# Fitting a minibinder to a Cytophagales receiver domain

How does a small helical protein cover a greasy patch with acidic residues at its edges? That is the problem posed by this site on a response regulator receiver domain-containing protein from Cytophagales. Its helices offer aliphatic and aromatic side chains, while nearby carboxylates and loop backbone need either water or a polar partner.

The target sequence: MSGSCLVYLVDDDADYQYLVGQVFNIFLPQHRIRFFANGADLVNAIHSTSPTATELPAAILLDVDMPHMDGFQTLAAIKQQPGWQQINVIMMTNRDQAEYREESERLGAFAFLLKPISLPEIQKEMTQICETGGNFPG

The starting 88-residue minibinder: SREKYLEYYRILVDKFLPDFSEEDKEFIVRALDVMVGLRFKIQDGEEPTEEDLKEVEEIKRELADFVLKNRKRLSKFVLRKFEFLLKR

Modelled complex:
Amino acid sequence: MSGSCLVYLVDDDADYQYLVGQVFNIFLPQHRIRFFANGADLVNAIHSTSPTATELPAAILLDVDMPHMDGFQTLAAIKQQPGWQQINVIMMTNRDQAEYREESERLGAFAFLLKPISLPEIQKEMTQICETGGNFPG
Amino acid sequence: SREKYLEYYRILVDKFLPDFSEEDKEFIVRALDVMVGLRFKIQDGEEPTEEDLKEVEEIKRELADFVLKNRKRLSKFVLRKFEFLLKR
């Protein structure tokens, strides 16, 4: 049924990336995750990627609080790219602020979540994303 | 399985506490096992025993002492993770 899924994670915290990567390696080995340290690297990858279904992620997890090109700028860029508008973008933040939630919705994010920090939270969120193809309620 | 959780904890401890002794690393793995294990038990709807709660209380105290003694050797990322665990 639901087989392998690909997730993109955009987060400038290399320690967080490592922690999440080990969750995939140990608990979700049938699924793939690709990391981007910033929005610019993601946008460059999107521009150079053929928009075939086998290359598209089921979801993009996007940290709002990145320096330089922040998560909202990155979200807008994704939504402007032909072939990528339909990809579910899930915004992640360390703080749940109404302004961030409103801006995420206005720019077309699929969901807005508090960034999972503990192993139970990370495992649960990543499992749900992969089992629903990124289509779980936020 | 519990074996996979212990593997995960050991990998993290080796990555984030590379300059610590094996004794310290084993202590932290055991602390994570005990503390995160209780969170999973509660999440699954199981009732913790008095022994479970005492074990967690003891390990929290030991972990807090470890953090206090080693604060300057711990990264901001690790300190945040331990403080999160100790608050719950």

All structures and changes in binding described here are computed, not measured. Each mutant is built from and compared with the template, meaning the best design so far, and mutations always refer to the binder.

## Phe40Gln and Arg80Pro

The Phe40Gln/Arg80Pro mutant's predicted grip on the target is far looser than before. In the template, Phe40 on helix 2 rests against the target's Pro120, while Arg80 on helix 4 has no steady partner. The mutant cannot be placed with confidence. Losing a nonpolar contact and putting proline in a helix are both plausible causes.

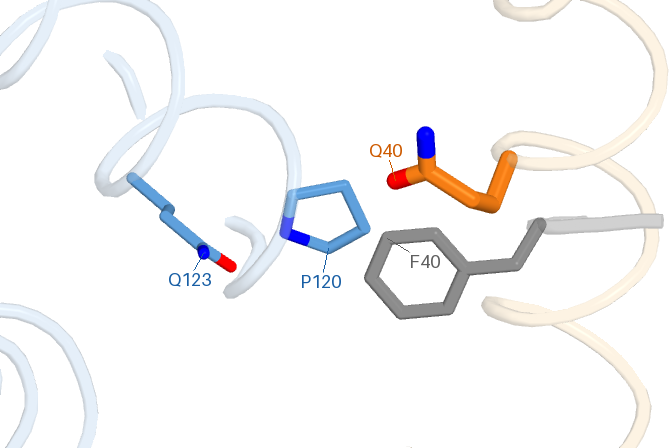
Phe40Gln beside target Pro120 and Gln123, with the old side chain in gray, the new one in orange and target residues in blue. Each close-up shows one of several predicted models, with close polar atoms joined by dashes; the text follows the consensus of the predictions, so the two can differ.

## Ile11Arg and Lys81Phe

For Ile11Arg with Lys81Phe, the model reports impaired binding. Ile11 on helix 1 normally lies against the target's Tyr18 and Gln22. Lys81 on helix 4 touches target Leu19 and hydrogen-bonds to the backbone of target Ile117, a bond that a phenylalanine side chain cannot make. No reliable pose emerges to show which change matters.

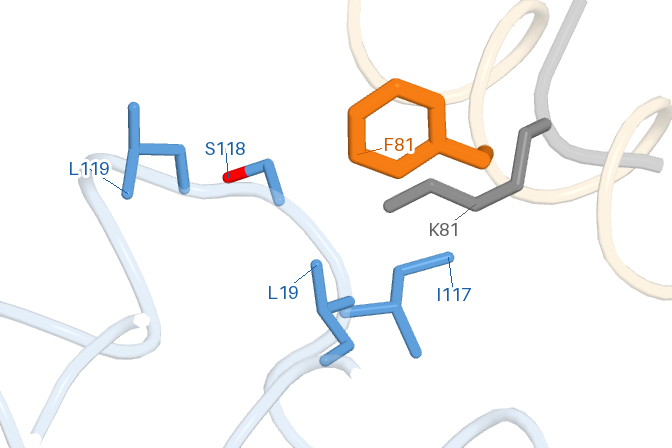
Lys81Phe among target Leu19, Ile117, Ser118 and Leu119.

## Lys81Phe alone

The modeled complex suggests that Lys81Phe alone greatly loosens binding. The ring's position is uncertain, but in this template it apparently fails to make up for lysine's hydrogen bond and packing. Ile11Arg is therefore not needed to explain the previous loss.

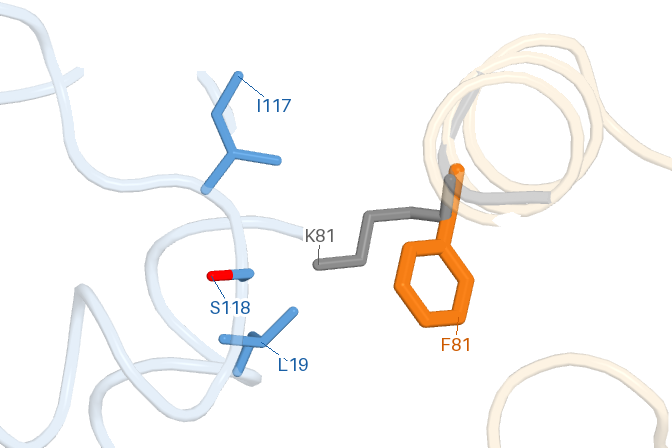
Lys81Phe laid onto the template's pose, near target Leu19, Ile117 and Ser118.

## Phe77Ala and Lys81Ser

For Phe77Ala with Lys81Ser, the model expects binding to fall sharply. Phe77, a turn from Lys81 on helix 4, covers the target's Asp15, Tyr16 and Leu19. Shortening both side chains probably strips away much of this helix's contact surface, and the mutant finds no convincing placement.

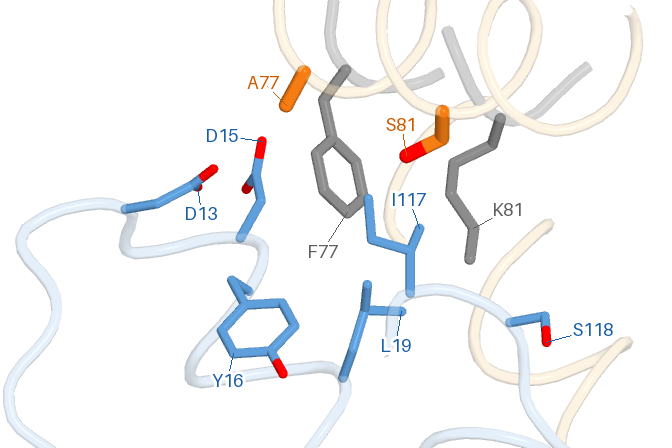
Phe77Ala and Lys81Ser with target Asp15, Tyr16, Leu19 and Ile117.

## Lys15Met

The Lys15Met mutant's computed grip is much weaker than the template's. Lys15 on helix 1 leans on the target's Tyr18. Methionine has similar reach but no charge, so a polar or positive tip may matter here, though the new pose is too uncertain to confirm it.

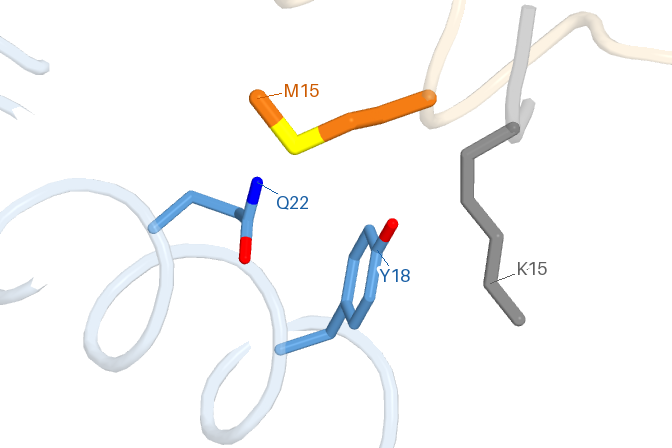
Lys15Met next to target Tyr18 and Gln22.

## Phe16His and Phe77Trp

The prediction for Phe16His with Phe77Trp is severely impaired binding. Phe16 on helix 1 contacts the target's Asp15 and Tyr18, adjoining the patch under binder Phe77. Histidine is more polar and tryptophan bulkier, and either could spoil the fit. With no trustworthy complex, the blame stays undivided.

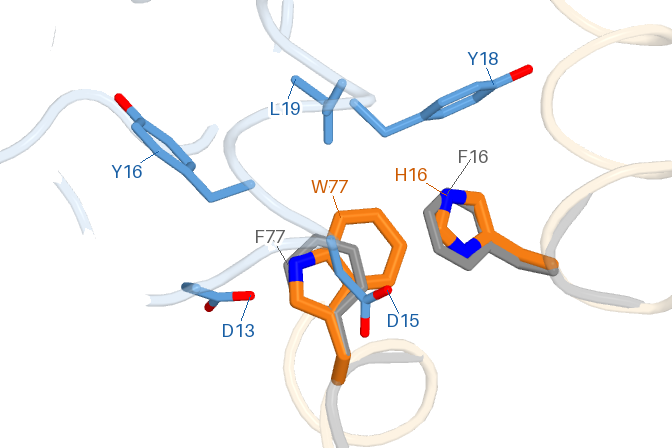
Phe77Trp and Phe16His laid onto the template's pose, with target Asp15, Tyr16, Tyr18 and Leu19.

## Arg39Glu

The modeled complex suggests that Arg39Glu greatly tightens binding. Arg39 on helix 2 only grazes the target's Ser118, whereas glutamate hydrogen-bonds to that serine and settles against target Pro120. A carboxylate is a good acceptor for a hydroxyl group, and the new contacts seem to outweigh repulsion from the target's nearby Glu121. This mutant becomes the template.

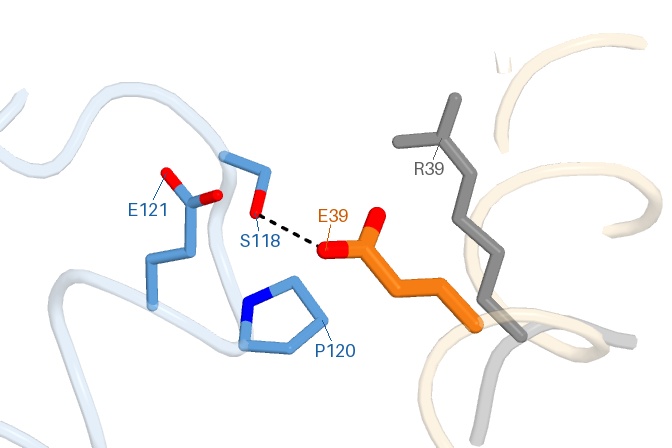
Arg39Glu beside target Ser118, Pro120 and Glu121.

## Phe77Arg

For Phe77Arg, the model expects binding to fall. Arginine trades the ring's packing for salt bridges to the target's Asp13 and Asp15. Its neighbors pay as well: binder Arg80 loses the salt bridge it makes in this template with target Asp13, and binder Lys81 lets go of target Leu19 and Ile117. The new charge pairs appear to be worth less than a well-seated helix 4.

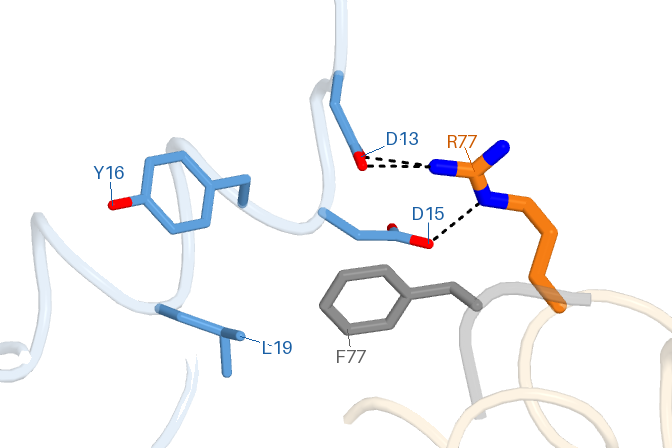
Phe77Arg with target Asp13, Asp15, Tyr16 and Leu19.

## Tyr8Lys

The Tyr8Lys mutant is predicted to hold the target far more loosely. Tyr8 on helix 1 nestles among the target's Gln22, Val23, Ile26, Phe27 and Leu119. The mutant has no dependable pose, but a slender, charged side chain is probably a poor substitute for a broad ring in such nonpolar surroundings.

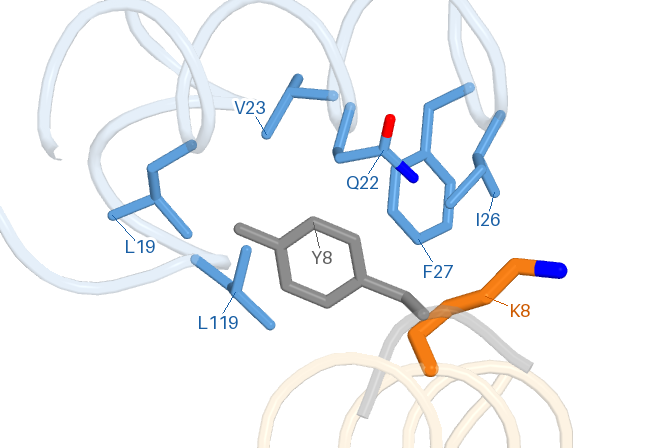
Tyr8Lys among target Leu19, Gln22, Val23, Ile26, Phe27 and Leu119.

## Lys15Trp and Phe77Asn

For Lys15Trp with Phe77Asn, the model reports impaired binding. Tryptophan keeps the contact with target Tyr18, and both new side chains hydrogen-bond to target Asp15. However, the packing of binder Phe77 disappears, and binder Phe16 shifts from target Tyr18 to Leu19. On helix 4, Arg80 loses target Asp13 and Lys81 leaves target Leu19. Again, added polar contacts do not seem to repay lost packing.

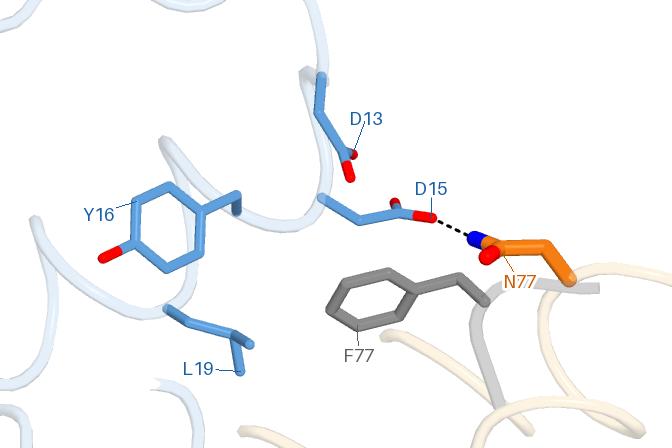
Phe77Asn facing target Asp13, Asp15, Tyr16 and Leu19.

## Phe77His

The modeled complex suggests that Phe77His loosens binding by a wide margin. Histidine still touches the target's Asp15 but no longer its Tyr16 or Leu19. The binder also loses the Arg80 salt bridge and Lys81's hold on target Leu19 and Ile117. Being a ring is apparently not enough: phenylalanine's size and nonpolar character seem to count.

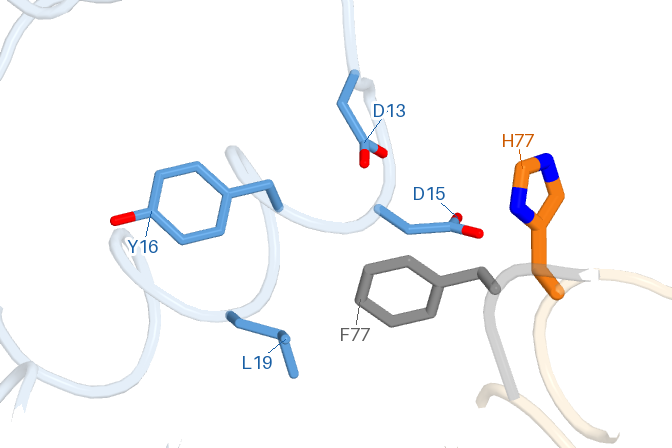
Phe77His near target Asp13, Asp15, Tyr16 and Leu19.

## Lys4Glu and Glu39Lys

For Lys4Glu with Glu39Lys, the model expects binding to drop steeply. Lys4 on helix 1 lies across the target's Ile26 and Phe27, and binder Glu39 bonds to target Ser118. Neither replacement can be located reliably. A penalty for positive charge at position 39 would agree with the arginine result, but Lys4Glu may contribute too.

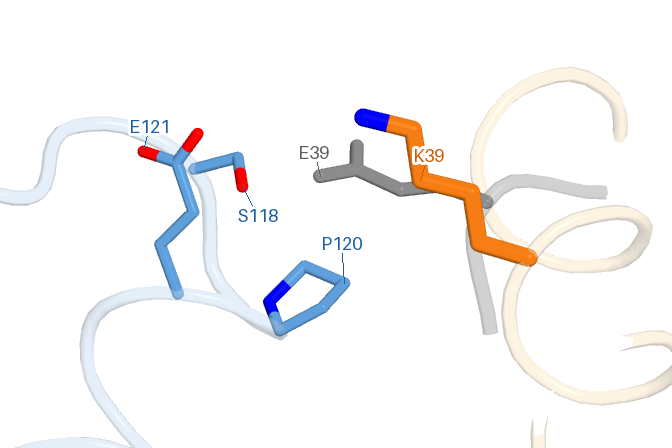
Glu39Lys laid onto the template's pose, beside target Ser118, Pro120 and Glu121.

## Phe27Arg and Glu39Arg

The Phe27Arg/Glu39Arg mutant's modeled grip is far looser than the template's, and its pose is unresolved. Restoring Arg39 gives up glutamate's contacts with target Ser118 and Pro120, which could be explanation enough. The binder's own Phe27, on helix 2, has no consistent contact with the target, so any effect there may act through the fold.

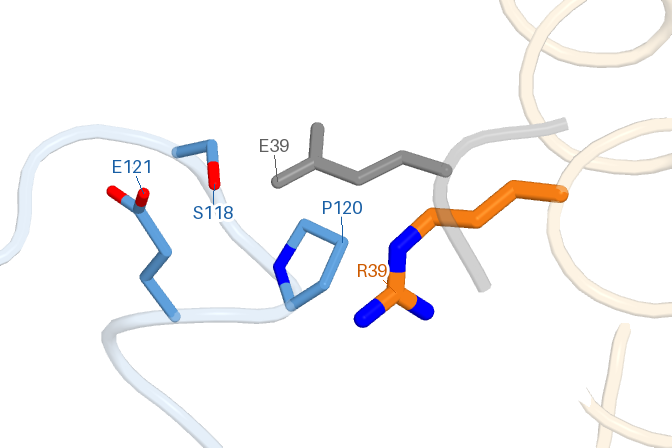
Glu39Arg with target Ser118, Pro120 and Glu121.

## Tyr5Asn and Phe16His

The prediction for Tyr5Asn with Phe16His is strongly impaired binding. Helix 1 loses the Tyr5 ring from target Phe27 and Leu119, and the Phe16 ring from target Asp15 and Tyr18, leaving no clear bound arrangement. Phe16His has now appeared in two large predicted losses, which makes it suspect, although neither isolates it.

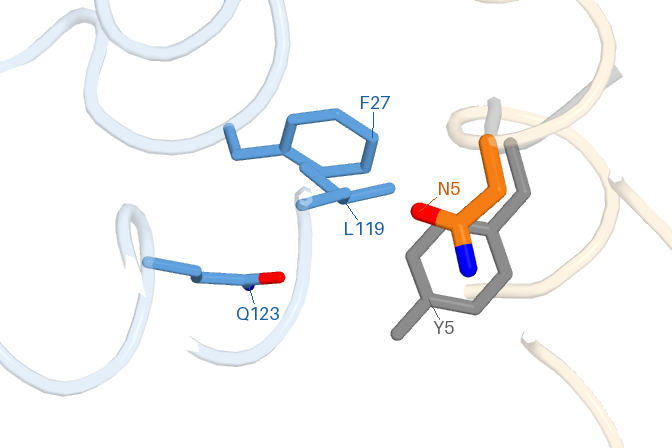
Tyr5Asn laid onto the template's pose, near target Phe27, Leu119 and Gln123.

## Lys15Arg and Phe84Arg

The modeled complex suggests that Lys15Arg with Phe84Arg tightens binding. Arg15 keeps lysine's contact with target Tyr18 and adds a salt bridge to target Asp15. On helix 4, Phe84 touches only the target's Ile117. Arg84 retains that contact and, also on the target, reaches Leu114, hydrogen-bonds to the Lys115 backbone and forms a salt bridge with Glu121.

Binder Tyr9 slips off target Leu119, but both arginines add polar contacts while preserving their own packing, which may explain the gain. The pair carries forward into the template.

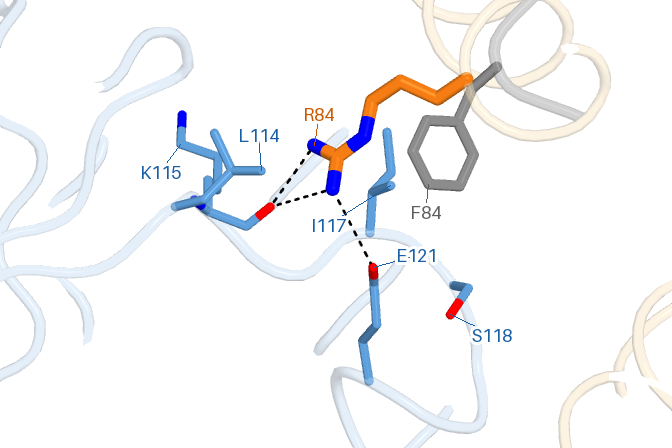
Phe84Arg alongside target Leu114, Lys115, Ile117 and Glu121.

## Tyr5Glu and Lys81Phe

For Tyr5Glu with Lys81Phe, the model expects binding to rise. Glu5 maintains tyrosine's contacts with target Phe27 and Leu119. In this template Lys81 offers only its hydrogen bond to the target's Ile117 backbone, and Phe81 exchanges that for packing against target Leu19 and Ile117. Binder Tyr8 also regains a hydrogen bond to the backbone of target Leu19.

Lys81Phe alone is strongly disfavored in the starting design, so its value seems to depend on context. Perhaps Arg84 now secures the target's loop and makes lysine's bond dispensable, though Tyr5Glu could also drive the gain. Both mutations join the template.

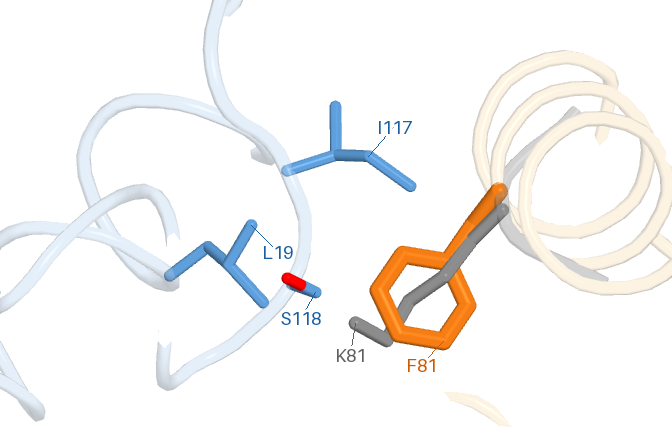
Lys81Phe beside target Leu19, Ile117 and Ser118.

## Val36Glu

The Val36Glu mutant's predicted grip is about the same as before. Val36 on helix 2 touches target Pro120. Glutamate keeps that contact, adds target Ser118 and hydrogen-bonds to the backbone of target Leu119. Elsewhere, the binder's Tyr8 hydrogen bond and Arg80 salt bridge disappear, plausibly canceling the benefit. The template keeps valine.

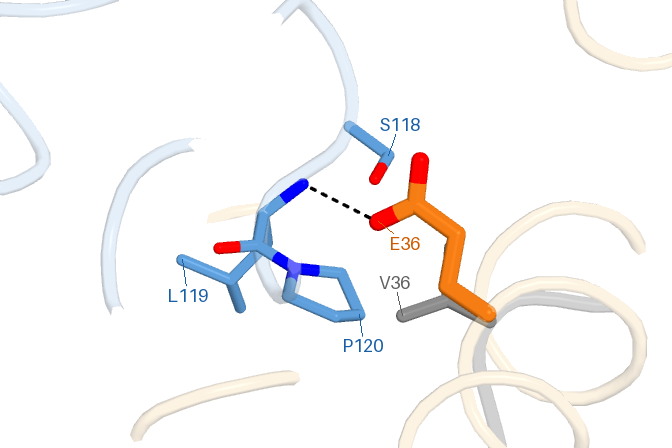
Val36Glu next to target Ser118, Leu119 and Pro120.

## Tyr5Glu, Lys15Arg, Arg39Glu, Lys81Phe and Phe84Arg together

The best design of the series carries these five mutations. Its interface is modeled with confidence, and it is predicted to bind far better than the starting design.

Its sequence: SREKELEYYRILVDRFLPDFSEEDKEFIVRALDVMVGLEFKIQDGEEPTEEDLKEVEEIKRELADFVLKNRKRLSKFVLRFFERLLKR

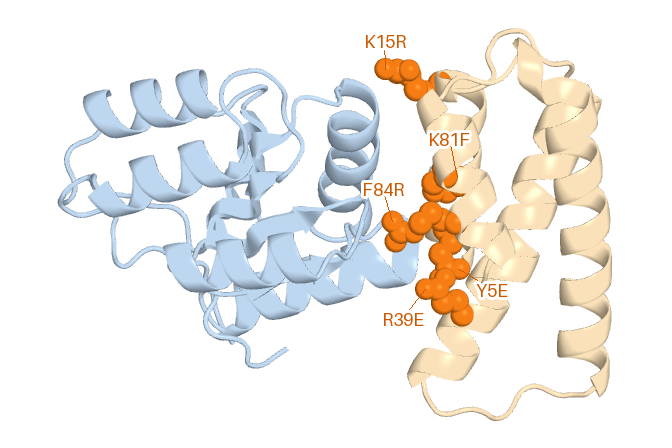
The whole final complex, with the target in pale blue, the binder in pale orange and side chains that differ from the start as orange spheres.

## What this target wants from a binder

The predictions favor an aromatic center. Binder Tyr8 fills the patch around target Val23, Ile26 and Phe27, and binder Phe77 covers target Tyr16 and Leu19. The binder's Phe16 and Phe40 extend this packing, although they are only changed alongside other residues. Position 81 can also take phenylalanine, but that is favored only in the company of the other retained mutations.

Around that center, the predictions favor side chains that both pack and make polar contacts. The clearest case is binder Glu39, against target Ser118 and Pro120. Binder Arg15 and Arg84, supported as a pair, meet the target's Asp15 and Glu121.

The modeled results argue against lysine at binder position 8, methionine at 15, positive charge at 39 and small or polar residues at 77. At this site, a new salt bridge or hydrogen bond looks most useful when the packing and neighboring bonds survive it.